# Designing a minibinder for a Streptomyces protein

The target is an unannotated protein from Streptomyces sp. GC420, possibly just one domain of it. The site spans helices and loops near its C-terminus, adjoining strands and the N-terminus. An 83-residue minibinder meets it with a leading loop and two helices.

Target: MLCIHIGSGTKTPQTSPDANDAVAATIIFCNSIASMTDYMLSGVLARYPRMKMMYAECQIGWIPYLLERIDDVWDTHRGWSHSQVLCPEPPSTYYHQSIYSCFFKDNVGVQLIDKIGQDKVMFETDYPHQDGTFPHSRRSAAEQFGHLEKNLIKKIARGNAISLFGLDLAP

Starting binder: SDDDDDGYLSEDEIFEEFEEFAYEMAKELKKKIKKGEYSGKIYFALQYLYNMAMQFYYYDDDGDDKVLREFLEEVEELYELLQ

Computed backbone of the complex, before any changes:
Amino acid sequence: MLCIHIGSGTKTPQTSPDANDAVAATIIFCNSIASMTDYMLSGVLARYPRMKMMYAECQIGWIPYLLERIDDVWDTHRGWSHSQVLCPEPPSTYYHQSIYSCFFKDNVGVQLIDKIGQDKVMFETDYPHQDGTFPHSRRSAAEQFGHLEKNLIKKIARGNAISLFGLDLAP
Amino acid sequence: SDDDDDGYLSEDEIFEEFEEFAYEMAKELKKKIKKGEYSGKIYFALQYLYNMAMQFYYYDDDGDDKVLREFLEEVEELYELLQ
Repeated sequence: MLCIHIGSGTKTPQTSPDANDAVAATIIFCNSIASMTDYMLSGVLARYPRMKMMYAECQIGWIPYLLERIDDVWDTHRGWSHSQVLCPEPPSTYYHQSIYSCFFKDNVGVQLIDKIGQDKVMFETDYPHQDGTFPHSRRSAAEQFGHLEKNLIKKIARGNAISLFGLDLAP
Repeated sequence: SDDDDDGYLSEDEIFEEFEEFAYEMAKELKKKIKKGEYSGKIYFALQYLYNMAMQFYYYDDDGDDKVLREFLEEVEELYELLQ
């Protein structure tokens, strides 16, 4: 099992040296997009189909568009990219086979959860802020996914993590 | 509430599911570590649990909750055993 955190790059994305500090904080998840794209196209998940990957702190709302885009590129540009030599199936196949993700604040992702995969997502707590403030996780959870059916809420809150980590617990 | 069978959970019940999961997970992981049954999955499960324990303790602004502090210390000890 491989775990990828949002800050696990050697370099934080920037638009310019003088950019507003909030720019980097906003686009740091782009490292996760790049990582997931690379793993889906590399053929590693075809060679190791039992490998599971978890993207921690990366949010989930971007995944449906990435899956649509990567499959289109994989097919449409196959002639010059040689995409199908290393990656024998549509890359979204490997997402559905092996990739799992966490979110702590992603209303768009919750609306798109059927496209992401109901068994692919886990709610997690946000990290403490440097100024000692914490997000309101109790209220935030209810606001984001409290409207969902009970069994889906339980998957997001516990069942998917139990299954992914192989814990001997009731879902 | 434990009597909600209409397919709906209240705000408190949603977070209670998550909080109860954290306590159950700590008990299960402690049992696996004591038996010497550990893997990369157990290490990542402990990282996930540690973040929950941190959030529960520091998120509760009504003071130093002894139960939550002791839980966080227990999880920290488990995490250190795998270092």

Every structure and effect here comes from comparing computer predictions, not from measurement. Substitutions are always in the binder, and each mutant is made from and compared with the baseline, the best design so far.

## Mutant 1

Q: Ala45, in helix 2, rests against target Phe165. Is the Ala45 to Met mutant predicted to bind worse than the baseline?

A: Yes, it is worse. Methionine reaches no new partner, and binder Glu28 loses its backbone hydrogen bond to target Asp168. The larger side chain may crowd an already close fit.

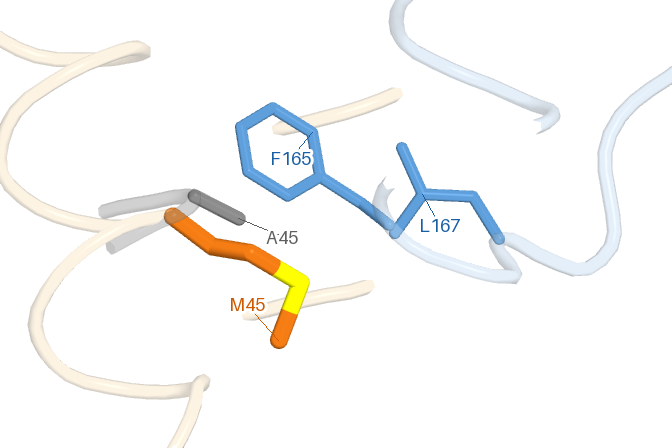
Ala45 to Met near target Phe165 and Leu167, with the old side chain gray, the new one orange and target residues blue. Throughout, dashed lines are the polar contacts of just the one model drawn; some don't hold up in repeat predictions, and the text doesn't count them.

## Mutant 2

Q: Asn51, in helix 2, touches target Tyr127 and makes a backbone hydrogen bond with target Thr125. Does Asn51 to Ile tighten or loosen the modelled complex?

A: It loosens the complex. Isoleucine keeps both interactions and adds packing on Thr125, so the contacts do not explain the loss.

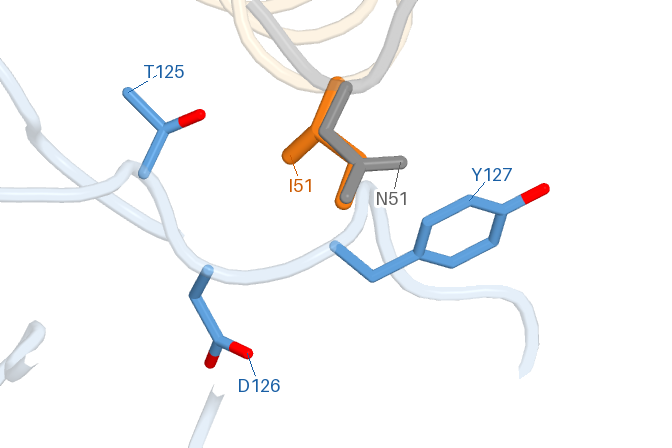
Asn51 to Ile beside target Thr125, Asp126 and Tyr127.

## Mutant 3

Q: In helix 1, Glu11 touches target Ala142 and Glu20 grazes target Arg158. In helix 2, Phe44 lies on target Met1, Leu2 and Cys3. What is the expected outcome of Glu11 to Lys, Glu20 to Ala and Phe44 to Tyr?

A: Probably unchanged binding. Lys11 and Ala20 keep the old contacts, while Tyr44 shifts to target Cys3, Ile4 and His5, hydrogen bonding to the backbone of Cys3 and His5. That may be an even trade, or the substitutions may offset one another.

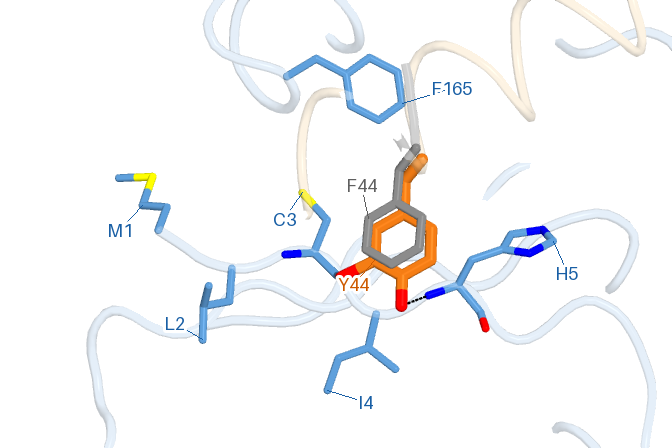
Phe44 to Tyr along target Met1 through His5.

## Mutant 4

Q: Tyr48, in helix 2, hydrogen bonds to the backbone of target Phe123 and contacts Glu124, Ala161 and Phe165. Gln55 lies against target Thr125 and Phe134 and hydrogen bonds to Pro135 and Ser137. True or false: Glu11 to Lys, Tyr48 to His and Gln55 to Val strengthen predicted binding.

A: False; predicted binding gets much weaker. His48 hydrogen bonds to target Glu124 but loses Phe123 and Ala161. Val55 hardly reaches the target, and Lys11 sits near the like-charged target Arg139. Shortening two well-connected side chains is a plausible cause, though neither is isolated here.

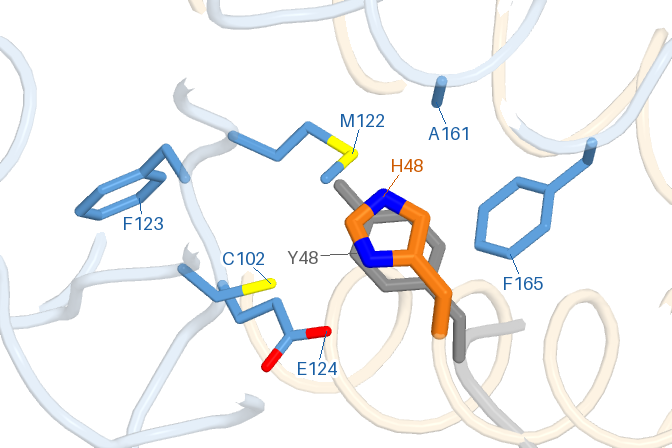
Tyr48 to His among target Met122, Phe123, Glu124, Ala161 and Phe165.

## Mutant 5

Q: Phe21, in helix 1, nestles among target Arg158, Ala161, Ile162, Leu167 and Leu169, and Lys32 forms a salt bridge with target Asp168. Do Glu11 to Gln, Phe21 to Lys and Lys32 to Gln make predicted binding worse?

A: Yes, far worse, and the binder cannot be placed reliably. A charge in the largely nonpolar pocket around position 21 is a likely cause, but the other substitutions may contribute.

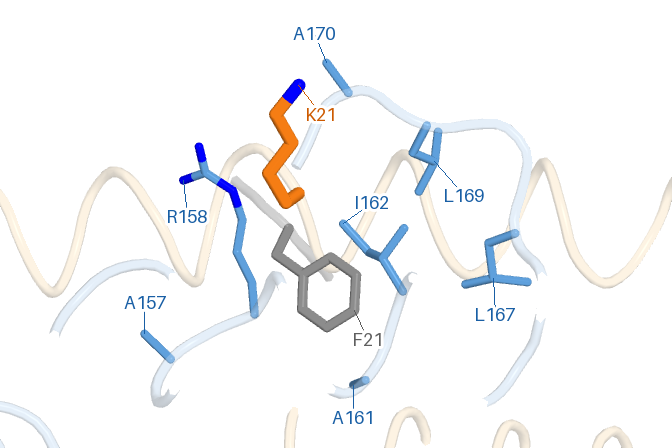
Phe21 to Lys near target Arg158, Ala161, Ile162, Leu167 and Leu169.

## Mutant 6

Q: Glu24, in helix 1, pairs with target Arg158 and touches Leu169. In the model, does Glu24 to Lys tighten or loosen the complex?

A: It loosens it. Lysine still touches Leu169 but puts a positive charge beside Arg158. Binder Glu17 and Glu20 form salt bridges with that arginine instead, apparently without making up for the repulsion.

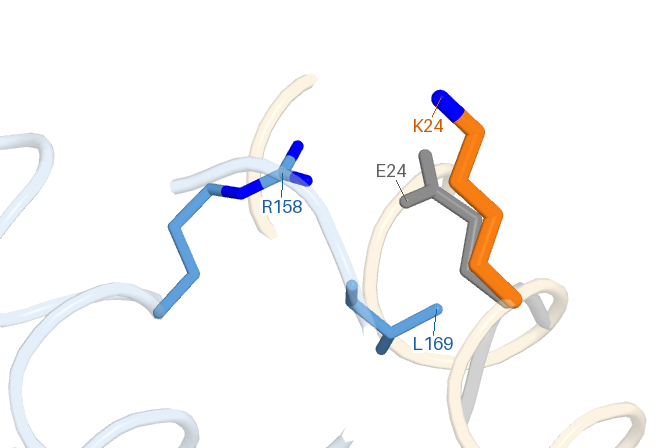
Glu24 to Lys beside target Arg158 and Leu169.

## Mutant 7

Q: Lys41, in helix 2, leans on target Met1 and Phe165, while Phe21 fills its pocket and Lys32 pairs with target Asp168. What is expected of Phe21 to Trp, Lys32 to Tyr and Lys41 to Asp?

A: Probably much diminished binding, with no dependable docked arrangement. Tryptophan may be too bulky for the pocket. However, this mutant, like mutant 5, also removes Lys32, so position 21 cannot take sole blame.

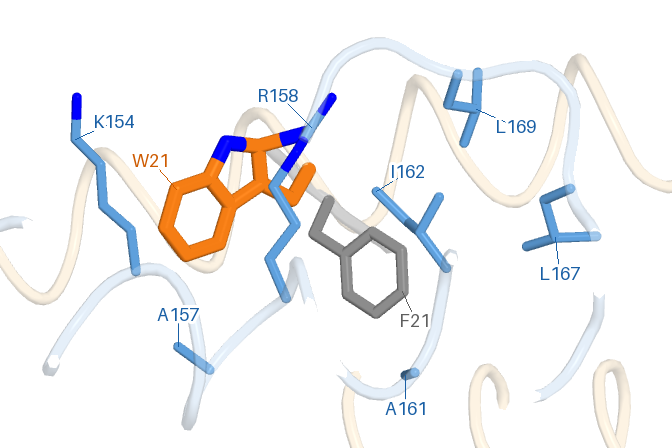
Phe21 to Trp near target Arg158, Ala161, Ile162, Leu167 and Leu169.

## Mutant 8

Q: Phe18, in helix 1, sits against target Phe123, Thr125 and Ala157. True or false: Phe18 to Tyr strengthens predicted binding.

A: True, it improves, and this mutant becomes the baseline. The ring keeps all three partners, while binder Glu11 and Asp62 gain contact with target Arg138 and Asp60 hydrogen bonds to target Ser137. The added hydroxyl may suit the polar backbone nearby, although it shows no hydrogen bond in this model.

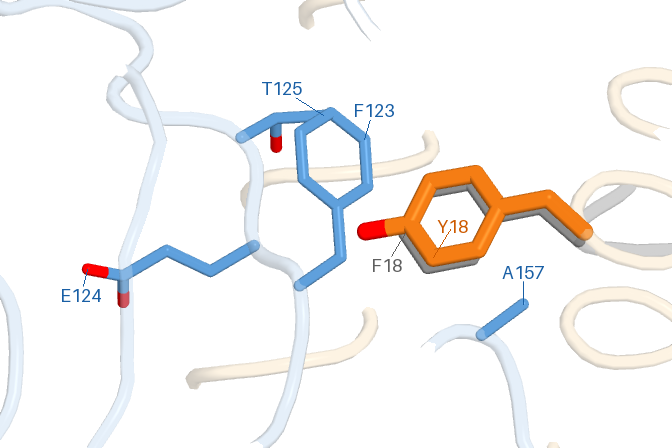
Phe18 to Tyr beside target Phe123, Glu124, Thr125 and Ala157.

## Mutant 9

Q: In the leading loop, Asp6 has no lasting target contact and Leu9 touches target Lys150 and Ile153. Tyr18 lies on target Phe123, Thr125 and Ala157. Is a mutant with Asp6 to Ser, Leu9 to Phe and Tyr18 to Phe predicted to bind worse?

A: Yes, it is worse. Ser6 stays clear of the target, and Phe18 trades target Thr125 for Phe145. Phe9 reaches target Lys154, which loses its salt bridge with binder Glu17. The result fits a preference for Tyr18, though Phe9 may also cost something.

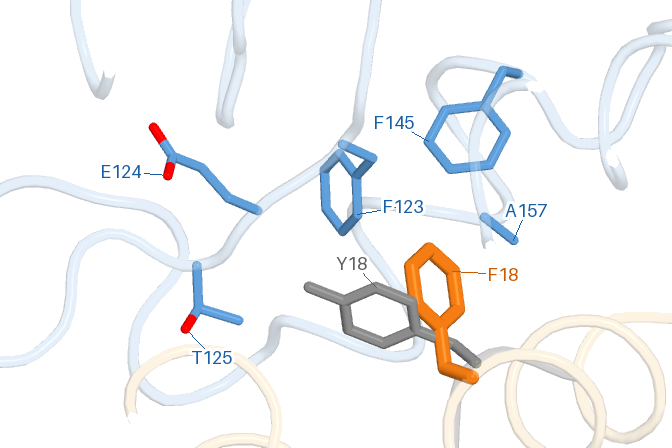
Tyr18 to Phe among target Phe123, Thr125, Phe145 and Ala157.

## Mutant 10

Q: Tyr58, in helix 2, touches target Tyr127 in this baseline. Does Tyr58 to Asp tighten or loosen the modelled complex?

A: It loosens the complex. Aspartate touches target His136 instead, and hydrogen bonds from binder Met52 to target Thr125 and binder Asp60 to target Ser137 disappear. Losing the ring may unsettle this end of the helix.

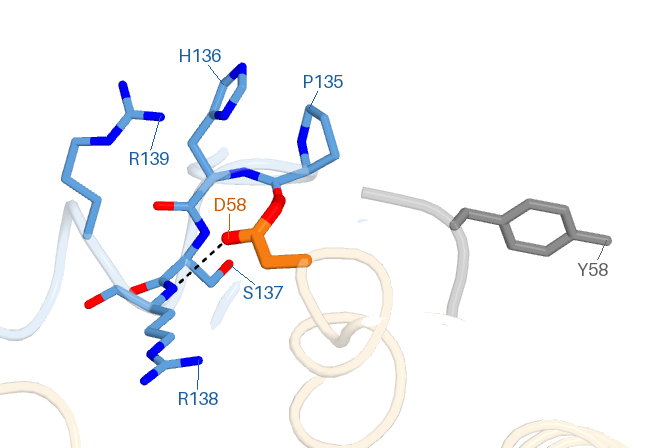
Tyr58 to Asp near target Pro135 through Arg139, with the old binder laid onto the new pose.

## Mutant 11

Q: Glu28, in helix 1, lies along target Leu167, Asp168 and Leu169, hydrogen bonding to the Asp168 backbone despite their like charges. Leu9 touches target Lys150 and Ile153, and Tyr58 touches target Tyr127. What is expected of Leu9 to Phe, Glu28 to Ala and Tyr58 to Ala?

A: Probably diminished binding. Ala28 retains only Leu169, and Ala58 has no stable partner. Phe9 again reaches target Lys154 as binder Glu17 loses its salt bridge there. Any of these could outweigh the removal of charge repulsion.

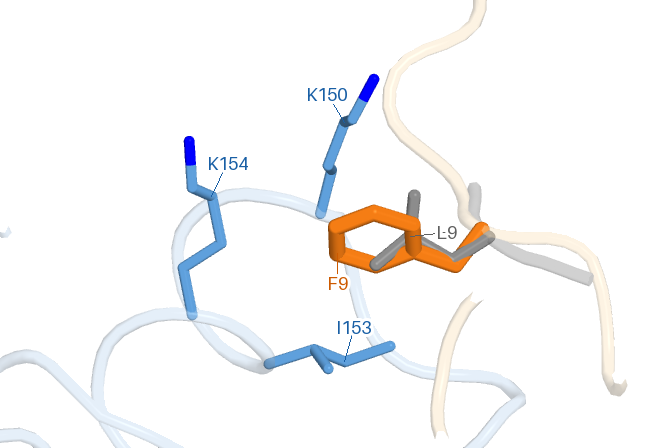
Leu9 to Phe beside target Lys150, Ile153 and Lys154.

## Mutant 12

Q: Leu9 rests on target Lys150 and Ile153, Glu19 in helix 1 has no regular partner, and Tyr59 in helix 2 touches target Tyr127. True or false: Leu9 to Met, Glu19 to Leu and Tyr59 to Met strengthen predicted binding.

A: True, it improves, and all three enter the baseline. Met9 keeps the same partners, Leu19 stays off the target, and Met59 settles on target Ser137 and Arg138. Binder Glu17 switches its salt bridge from target Lys154 to Arg158. Flexible methionine may fit these surfaces well, but the credit cannot be divided.

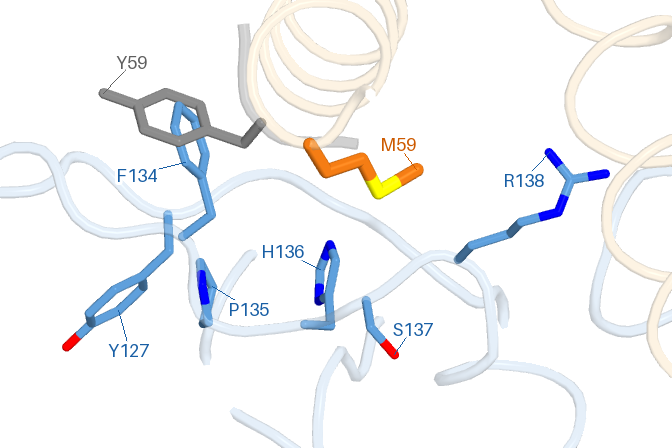
Tyr59 to Met near target Tyr127, Ser137 and Arg138.

## Mutant 13

Q: Tyr58 now lies against target Phe134. On this baseline, is the Tyr58 to Asp mutant predicted to bind worse?

A: Yes, it is worse. Aspartate finds no lasting contact, binder Gln55 loses Phe134, and binder Met52 loses its hydrogen bond to target Thr125. A short, charged side chain seems a poor substitute for ring packing in this setting.

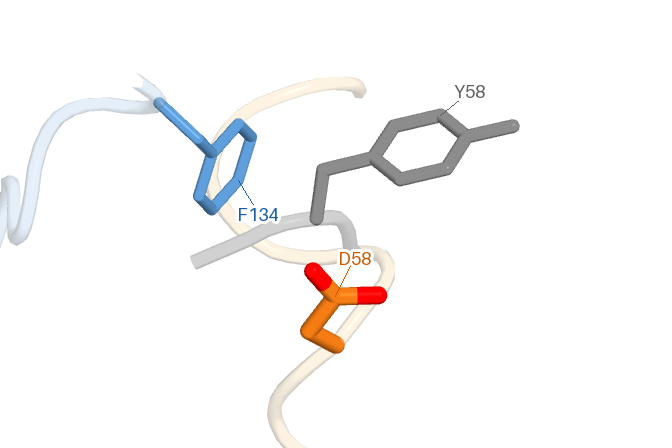
Tyr58 to Asp beside target Phe134.

## Mutant 14

Q: Leu29, in helix 1, only brushes target Leu167. Does Leu29 to Glu tighten or loosen the modelled complex?

A: It loosens it greatly, leaving the binder's position uncertain. So slight a contact hardly explains this. Leucine may support the binder's own helix packing, which a charge could disrupt.

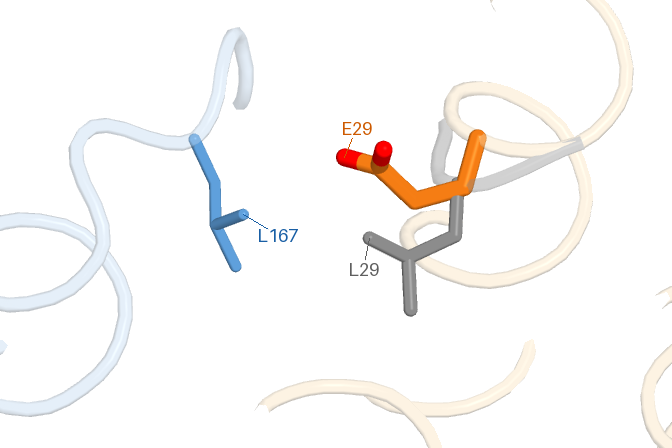
Leu29 to Glu near target Leu167.

## Mutant 15

Q: Gln55, in helix 2, now contacts target Thr125 and Phe134 without hydrogen bonding. What is the expected outcome of Gln55 to Met?

A: Probably unchanged binding. Methionine is similar in length and keeps both contacts, suggesting that reach matters more here than the amide. The baseline keeps glutamine.

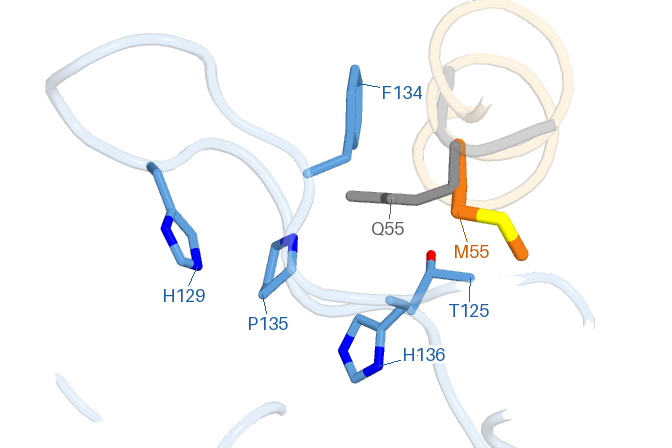
Gln55 to Met near target Thr125 and Phe134.

## Mutant 16

Q: Tyr48 still hydrogen bonds to target Phe123 and contacts Glu124, Ala161 and Phe165. True or false: Tyr48 to Val strengthens predicted binding.

A: False; it gets weaker. Valine reaches only Phe165, which also loses contact with binder Met25. This lone substitution suggests that tyrosine's length and hydroxyl matter, consistent with mutant 4.

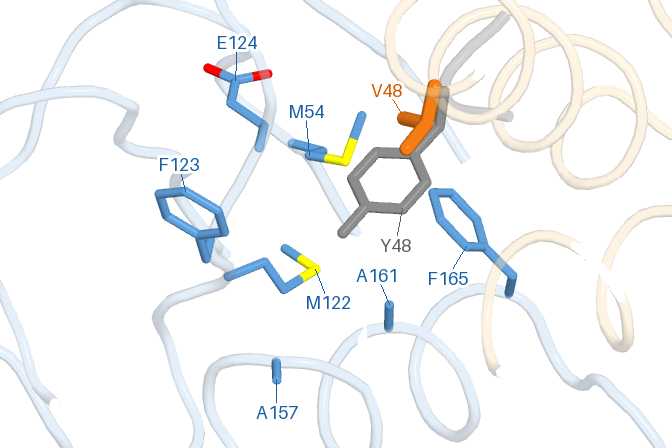
Tyr48 to Val among target Phe123, Glu124, Ala161 and Phe165.

## Mutant 17

Q: Lys30, in helix 1, has no consistent target partner. In helix 2, Met54 grazes target Phe134 and Tyr58 lies against it. Do Lys30 to Arg, Met54 to Ile and Tyr58 to Asp make predicted binding worse?

A: No, it is about equivalent, and the baseline stands. Arg30 and Asp58 make no lasting contact, but Ile54 meets target Pro128 and binder Gln55 hydrogen bonds to the backbone of target Asp126. These gains may offset the lost ring.

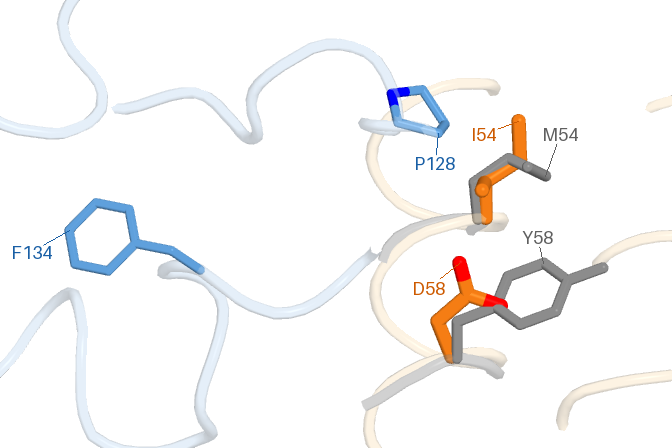
Met54 to Ile and Tyr58 to Asp near target Pro128 and Phe134.

## What the target wants

The best design is mutant 12, predicted to bind far better than the starting binder. It carries Leu9 to Met, Phe18 to Tyr, Glu19 to Leu and Tyr59 to Met.

Final binder: SDDDDDGYMSEDEIFEEYLEFAYEMAKELKKKIKKGEYSGKIYFALQYLYNMAMQFYYMDDDGDDKVLREFLEEVEELYELLQ

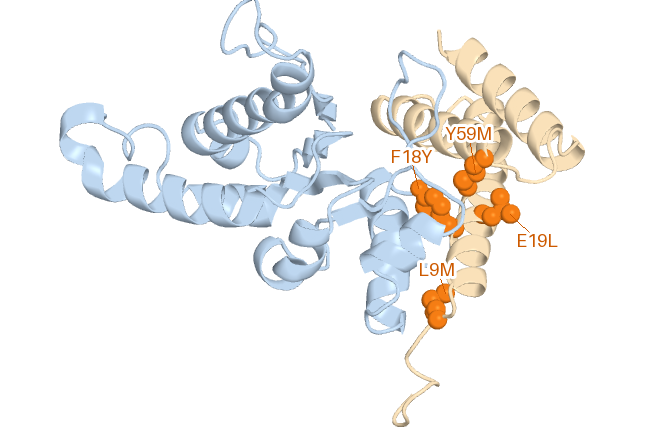
The final complex, with the target pale blue, the binder pale orange and side chains that differ from the start as orange spheres.

The predictions favor an aromatic center on the binder. Tyr18 and Tyr48 both hydrogen bond to the backbone of target Phe123 in the final model. Phe21 fills the pocket by target Ala161 and Ile162, although it was only ever replaced alongside other residues.

Around that center, they favor an acid at binder position 24 facing target Arg158, a small residue at 45 against target Phe165, leucine at 29 and asparagine over isoleucine at 51. Position 55 accepts a long side chain, either glutamine or methionine. A ring at 58 is preferred, though other changes may compensate for its loss. Met9, Leu19 and Met59 are supported only as a group.

The models argue against a positive charge facing target Arg158, an acid at binder position 29, extra bulk at 45 and a shorter side chain at 48. Less certainly, they disfavor phenylalanine at 9 and lysine or tryptophan at 21.